Side-chain substitutions in a minibinder directed at a thioesterase family protein

The site on this thioesterase family protein from Desulfurococcaceae posed a mixed chemical problem. It combined a strand edge with backbone groups available for hydrogen bonding, nonpolar side chains that could be shielded from water, and charged residues of both signs on neighboring helices. A 77-residue minibinder had to accommodate all of these within one small fold. All structures and binding outcomes described here were computed, and none was measured.

Target sequence: MSIQVKVGEECVEEFVVEEKHTASHIGSGTVSVLSTPSMIAFMEKTSLNCVQKYLPPQYTTVGTMVNVRHLKPAPLGGKVVVKSKVVEFDGKRILFEVEALYNNETIGKGLHERYIVDKERFLGKVKAR

Starting binder sequence: GLDEEDLIYLFDIMYKYVKRRLARSVGGTVRIRIDPDLTFTFEADNMPPEEVEEIYAEARELLEEAEEELERERRRR

Predicted structure:
Amino acid sequence: MSIQVKVGEECVEEFVVEEKHTASHIGSGTVSVLSTPSMIAFMEKTSLNCVQKYLPPQYTTVGTMVNVRHLKPAPLGGKVVVKSKVVEFDGKRILFEVEALYNNETIGKGLHERYIVDKERFLGKVKAR
Amino acid sequence: GLDEEDLIYLFDIMYKYVKRRLARSVGGTVRIRIDPDLTFTFEADNMPPEEVEEIYAEARELLEEAEEELERERRRR
């Protein structure tokens, strides 16, 4: 079976910052802004969805690298736009350029890598003991 | 040893753990990766160095436990 992910594919998703996504539970002060882990999760979800259409149903991708900068805040209730672009593909490894924006300003950007895996085999390893 | 699927599995365990432990506030750079030789990188410049080291040590323990489990499964028939 030959999987062909298109280098240059670019995808966009919107996310609304909810309380569960905020940094108000981290650090010395109360800050109701998008946390770094949640920004990364948005980037990962966008990247996953971007390439899933190229995969047969038994396959998915799992994240294996993130290298991002979190540059600016986005407030609770804010709309964050995430752009993910496939920049490399070698048959199993997919490299993405990722960018998060709020009010048309970049709030985070960097690189994210995912690998294509068989869902049942990977899930079997995750659940084994 | 370990084949490619085993390495991806180990990656997933460590990576998910480290992501869950990431700094919650704005600012800084986050790098997380594991190389094929199992060299593990976790850098987060907006967290206290002691917390970064603690997370790194915990992730390494999870990696070692997962490697041992994979080895036991390969010996079991």

In the starting model, the binder's first helix lay across the target's strands, reaching target Lys125 near one end and Glu44 near the other. A loop led into a strand in which binder Val30 and Ile32 formed backbone hydrogen bonds with target Val68 and Val66. Each candidate was made from, and compared with, the best design at that point, termed the parent. All substitutions were in the binder.

The first candidate carried Asp12Trp and Glu50Ala and was, by the model's reckoning, a stronger binder than its parent. In the first helix, binder Asp12 had rested against target Phe122, whereas tryptophan also reached Val62 and Val126. An aromatic ring plausibly suited this nonpolar patch better than a carboxylate, which is costly to strip of water. Position 50, in the second helix, made no lasting target contact in either form, although its contribution was not isolated. Both substitutions were carried forward.

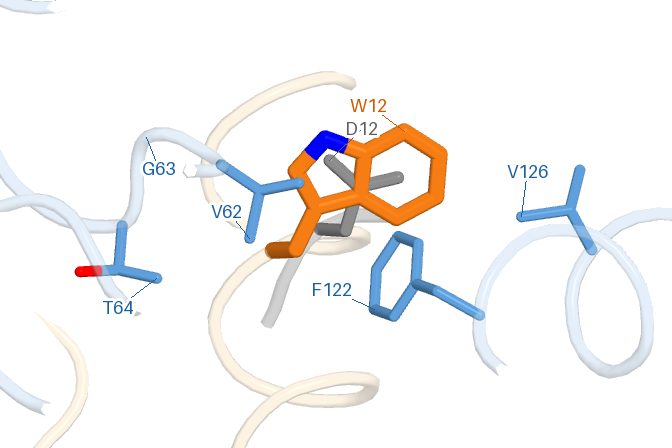
Asp12Trp, with the old side chain in gray, the new one in orange, and target Val62, Gly63, Thr64, Phe122 and Val126 in blue. The close-ups each come from a single predicted structure, whose polar contacts are dashed; the description keeps to bonds found in a majority of the models.

Once Arg24Gly and Ile32Val were introduced, the binder was predicted to hold the target more loosely. Binder loop position 24 only grazed the region around target Ala23 and His25, before and after. Valine at strand position 32 preserved the backbone hydrogen bond and packing with target Val66. The contacts thus gave no clear cause, though a more flexible loop or a smaller strand side chain could have been responsible. The parent was retained.

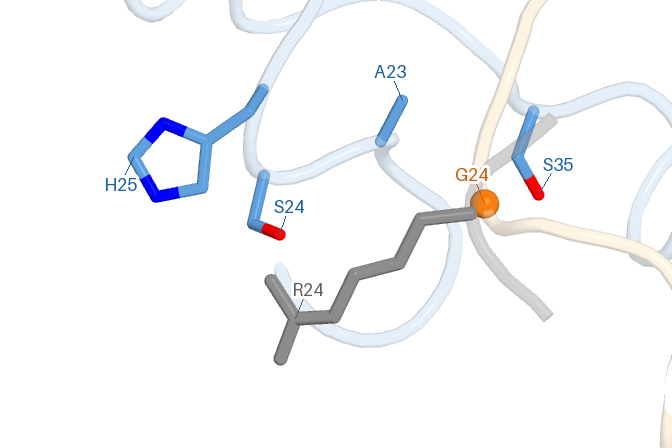
Arg24Gly beside target Ala23, Ser24, His25 and Ser35.

Next to the parent, the candidate with Lys19Arg and Thr29Glu was predicted to bind better. Binder Lys19, in the first helix, had formed a salt bridge with target Glu44. Arginine kept that bridge, lay against target Ile40 and donated a hydrogen bond to the backbone of Pro37, probably because its broad guanidinium group can serve several partners at once. Binder strand position 29 touched target Arg69 in both forms, and a glutamate there may have added some charge attraction. The two substitutions entered the parent together, with their shares unresolved.

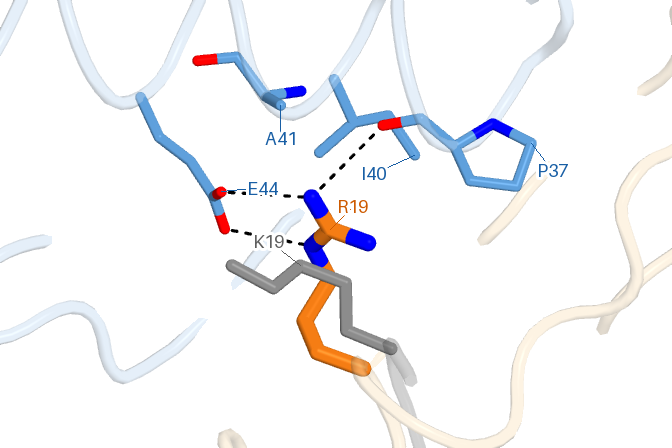
Lys19Arg with target Pro37, Ile40, Ala41 and Glu44.

For Tyr9Phe, the computed verdict was that binding was destabilized. Binder Tyr9, in the first helix, had contacted target Phe122 and Lys125. Phenylalanine kept these contacts and added Val126 and Arg129, so lost packing did not explain the result. The missing hydroxyl may have been useful at a position bordered by charged groups and water. Tyrosine was kept.

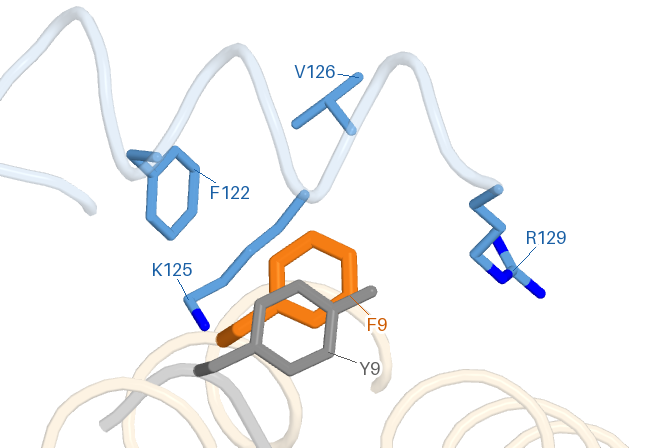
Tyr9Phe among target Phe122, Lys125, Val126 and Arg129.

Were Ile32Leu and Leu70Lys adopted, the model indicated, the target would be held more weakly. Leucine at binder position 32 maintained the backbone hydrogen bond to target Val66 but lost isoleucine's packing against it. In the second helix, binder Leu70 had lacked a stable target contact, and lysine brought a positive charge near target Lys125. Poorer strand packing, charge repulsion or both could have accounted for the loss. Neither substitution was carried forward.

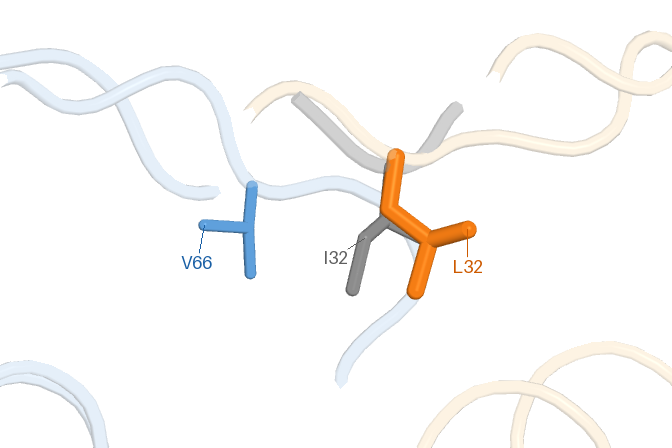
Ile32Leu next to target Val66.

Per the model, Arg19Asp with Leu70Ser probably lowered affinity, and by a large margin. The candidate could not be placed reliably on the target, so its contacts were unknown. Binder Arg19 had engaged target Pro37, Ile40 and Glu44, and a short, negative aspartate would be expected to forfeit those interactions and repel the glutamate. Serine at position 70 might also have weakened the binder's second helix. The parent stood.

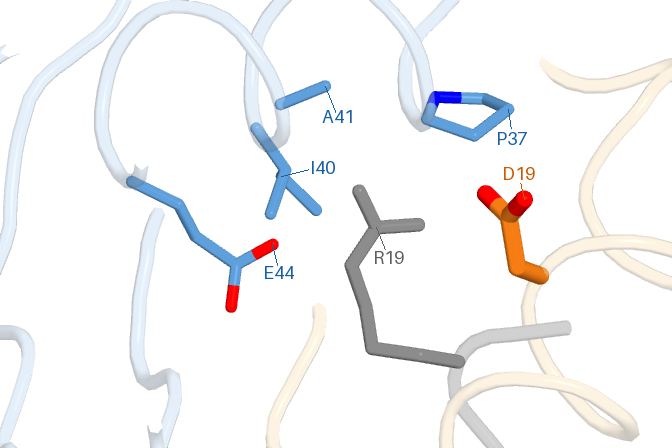
Arg19Asp with target Pro37, Ile40, Ala41 and Glu44.

The candidate combining Trp12Leu and Arg24Gln was, by the model's estimate, a weaker binder than the parent. Leucine still touched target Val62 and Phe122 but no longer reached Val126, consistent with that patch favoring a large nonpolar group. In the loop, binder Arg24 had been hydrogen bonded to the backbone of target Glu19 and Thr22, whereas glutamine bonded to the backbone of target Ser24. Either change could have contributed, and both were discarded.

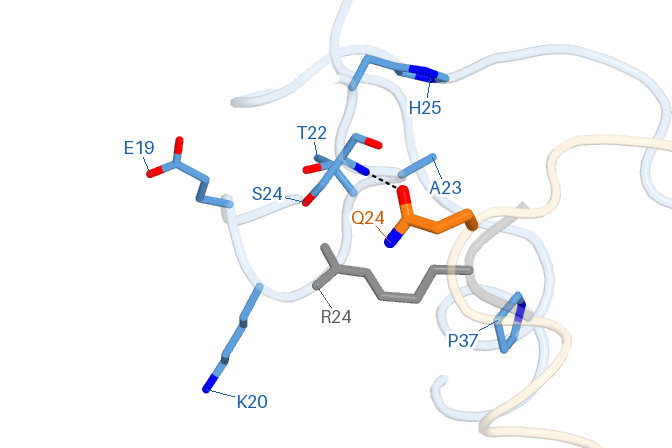
Arg24Gln near target Glu19, Lys20, Thr22, Ala23, Ser24, His25 and Pro37.

Once Ala66Thr was introduced, the binder was predicted to grip the target more tightly. Neither residue at this second-helix position made a persistent target contact. Elsewhere, binder Glu4 gained a salt bridge with target Lys92, and binder Arg19 settled against target Pro37. A small adjustment in how the helices sat was one possible cause, but no direct contact explained the gain. This candidate became the parent.

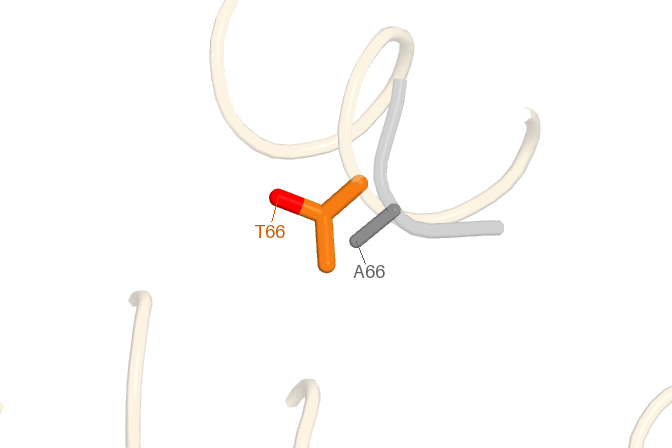
Ala66Thr in the binder, with no target residue near enough to be drawn.

Compared with the parent, the Val30Trp candidate was predicted to bind far worse. Binder Val30 had rested on target Ile40 while its backbone paired with Val68. Tryptophan retained both interactions and also reached target Thr36 and Pro37, while binder Arg19 lost its packing against Pro37. The bulky ring probably crowded a space suited to valine, so that additional contacts did not mean a better fit. Valine was retained.

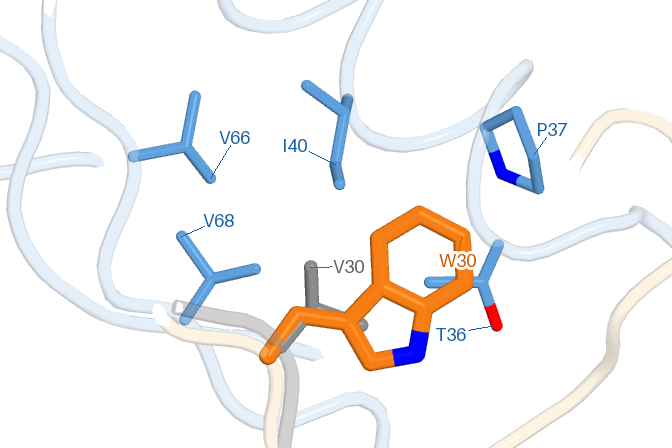
Val30Trp with target Thr36, Pro37, Ile40, Val66 and Val68.

For Val26Ala, the computed verdict was neutral for binding. Both side chains at this binder loop position only brushed the target around Val33, Leu34, Thr36 and His70. Trimming the valine apparently removed little useful packing, and the parent was left unchanged.

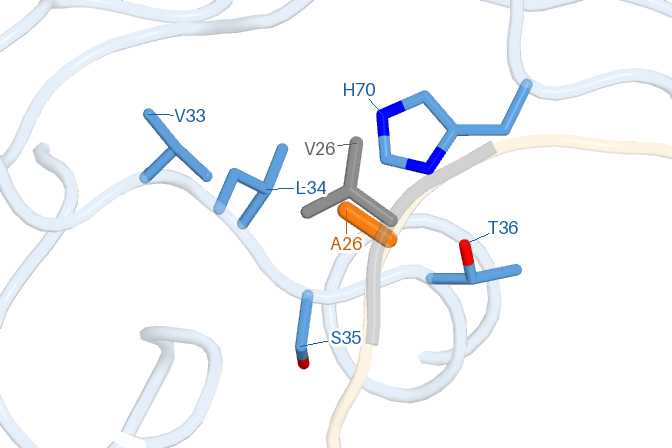
Val26Ala near target Val33, Leu34, Ser35, Thr36 and His70.

Were Arg31Met and Leu70Phe adopted, the target would be held equally tightly, according to the model. Methionine lay against target Asn67 as arginine had, suggesting that this strand position did not need a charge. Phenylalanine turned a glancing contact with target Arg129 into closer packing, while binder Leu22 lost its contact with target Pro37. These effects were presumably small or offsetting, and neither substitution was kept.

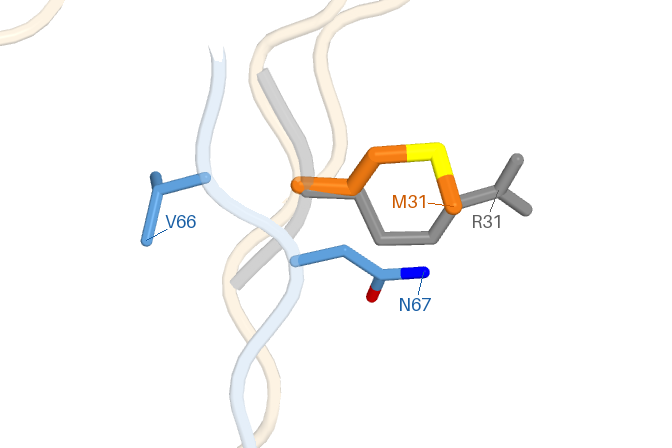
Arg31Met beside target Val66 and Asn67.

Per the model, Arg21Lys probably did not alter affinity. Neither side chain at this first-helix position engaged the target consistently, and the exchange preserved the positive charge. The parent was retained.

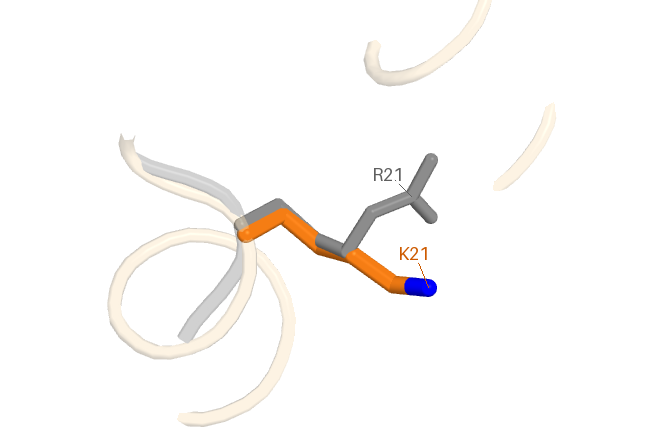
Arg21Lys in the binder, with no target residue within drawing distance.

The candidate with Val30Lys and Ile32Val was, by the model's reckoning, a far weaker binder than the parent. No reliable bound arrangement emerged. In the parent, these two strand residues had paired with target Val68 and Val66 and covered Ile40 and Val66. A long, charged lysine was probably ill suited to the nonpolar space beside target Ile40. Ile32Val had appeared earlier in a less damaging pair, which pointed toward the lysine without isolating it. Both were discarded.

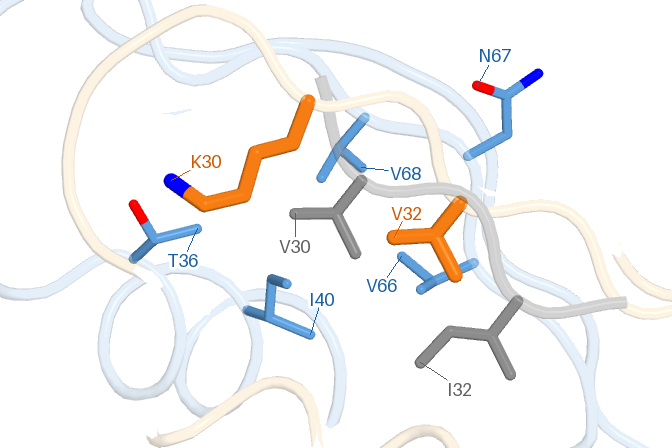
Val30Lys and Ile32Val laid onto the parent's pose, with target Thr36, Ile40, Val66, Asn67 and Val68.

Once Leu22Phe was in place, the modelled binding was looser. Binder Leu22, in the loop, had contacted target Pro37, and phenylalanine extended to Thr36 and Ile40 as well. However, binder Arg19 lost its packing against target Pro37, and binder Arg24 lost its hydrogen bond to the backbone of target Thr22. As at position 30, extra bulk in this region seemed to disturb neighboring interactions. Leucine was kept.

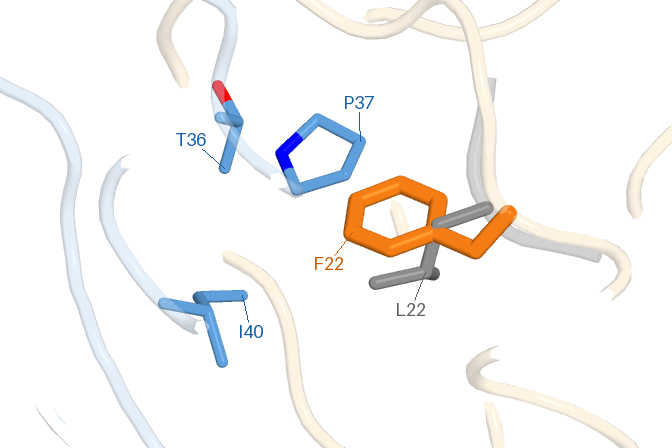
Leu22Phe with target Thr36, Pro37 and Ile40.

Next to the parent, the Glu73Trp candidate was predicted to bind about equally well. Binder Glu73, in the second helix, had formed a salt bridge with target Arg129, whereas tryptophan found no stable partner. That bridge probably contributed little, as is common for ion pairs exposed to water. The substitution was not carried forward.

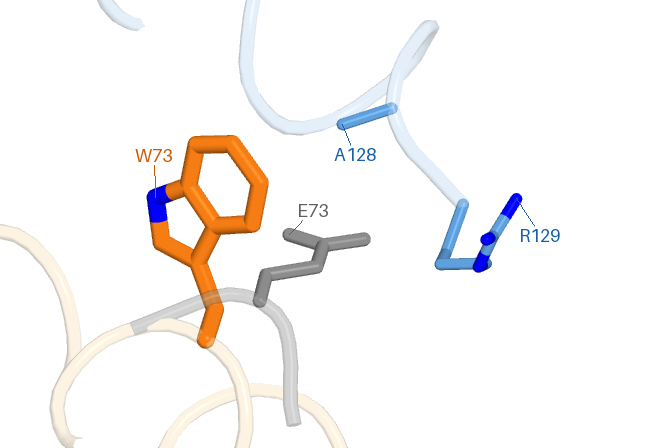
Glu73Trp near target Ala128 and Arg129.

For Glu4Leu, the model's verdict was that binding stayed about the same. The salt bridge from this first-helix position to target Lys92 gave way to a faint contact, and binder Arg19 no longer pressed against target Pro37. Both interactions had appeared with Ala66Thr, so their loss without evident cost cast doubt on them as the source of that gain. The parent stood.

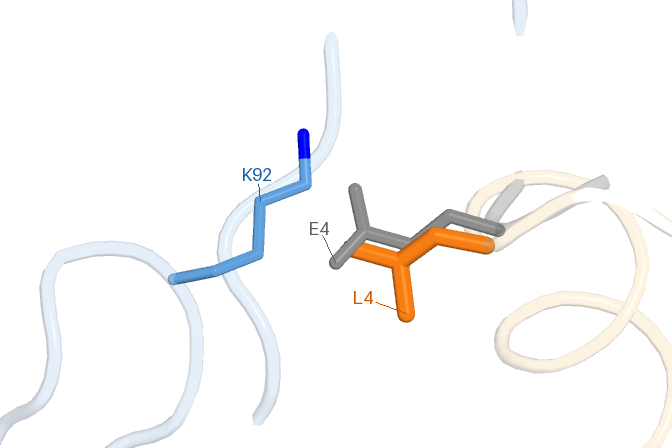
Glu4Leu beside target Lys92.

Were Phe11Ala and Arg31Ile adopted, the target would be expected to remain about as tightly held. Alanine in the first helix kept contact with target Thr64 but lost Tyr115, and isoleucine preserved the strand's contact with target Asn67. Binder Tyr9, Trp12 and Arg19 each lost some packing, while binder Glu5 gained contact with target Phe122 and a salt bridge with Lys125. The gains may have balanced the losses, and the parent was retained.

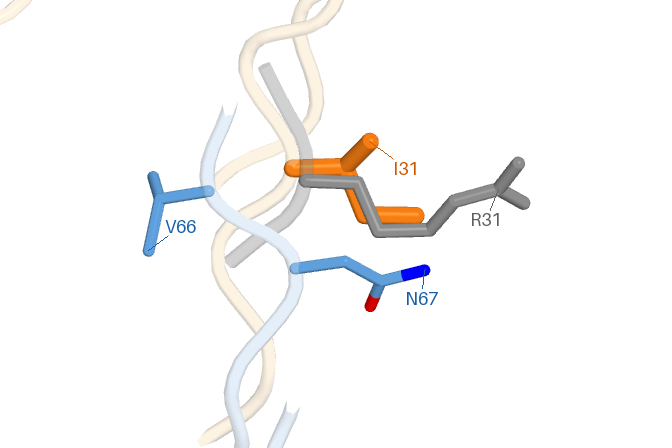
Arg31Ile beside target Val66 and Asn67.

The best design overall was the Ala66Thr candidate, which also carried Asp12Trp, Lys19Arg, Thr29Glu and Glu50Ala. It was predicted to bind far better than the starting design, and its interface was modelled with confidence.

Final binder sequence: GLDEEDLIYLFWIMYKYVRRRLARSVGGEVRIRIDPDLTFTFEADNMPPAEVEEIYAEARELLEETEEELERERRRR

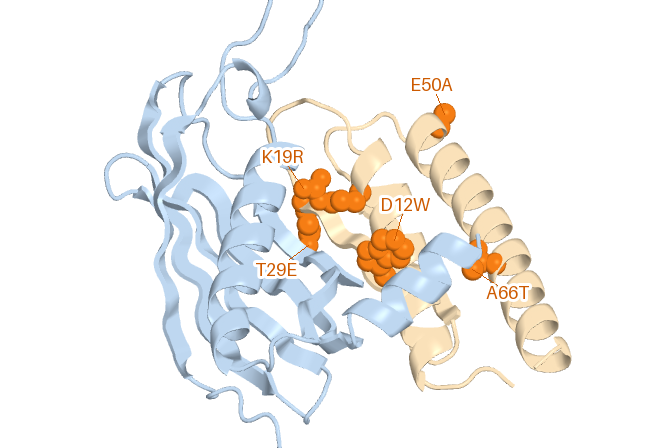
The final complex, with the target in pale blue, the binder in pale orange and the side chains that differ from the start as orange spheres.

Taken together, the predictions favored an interface carried by the binder's first helix and adjoining strand. On the helix, they favored a large aromatic residue at position 12 over target Val62, Phe122 and Val126, and arginine at position 19 between target Glu44 and Pro37, although both preferences were inferred from paired substitutions. Tyrosine was preferred to phenylalanine at position 9. Binder Tyr15, hydrogen bonded to target Glu44 and lying along the target strand, was never varied. On the binder strand, the predictions favored compact valine at position 30 and probably isoleucine at 32, with their backbones paired to target Val68 and Val66. Leucine suited loop position 22, and threonine at 66 helped for reasons that remained unclear.

Binder positions 4, 11, 21, 26, 31 and 73 tolerated the substitutions tried. The predictions argued against aromatic bulk at positions 22 and 30, even where it added contacts. On the less direct evidence of paired substitutions, they also disfavored replacing Arg24, placing a charge at position 30, or setting like charges against target Glu44 or Lys125.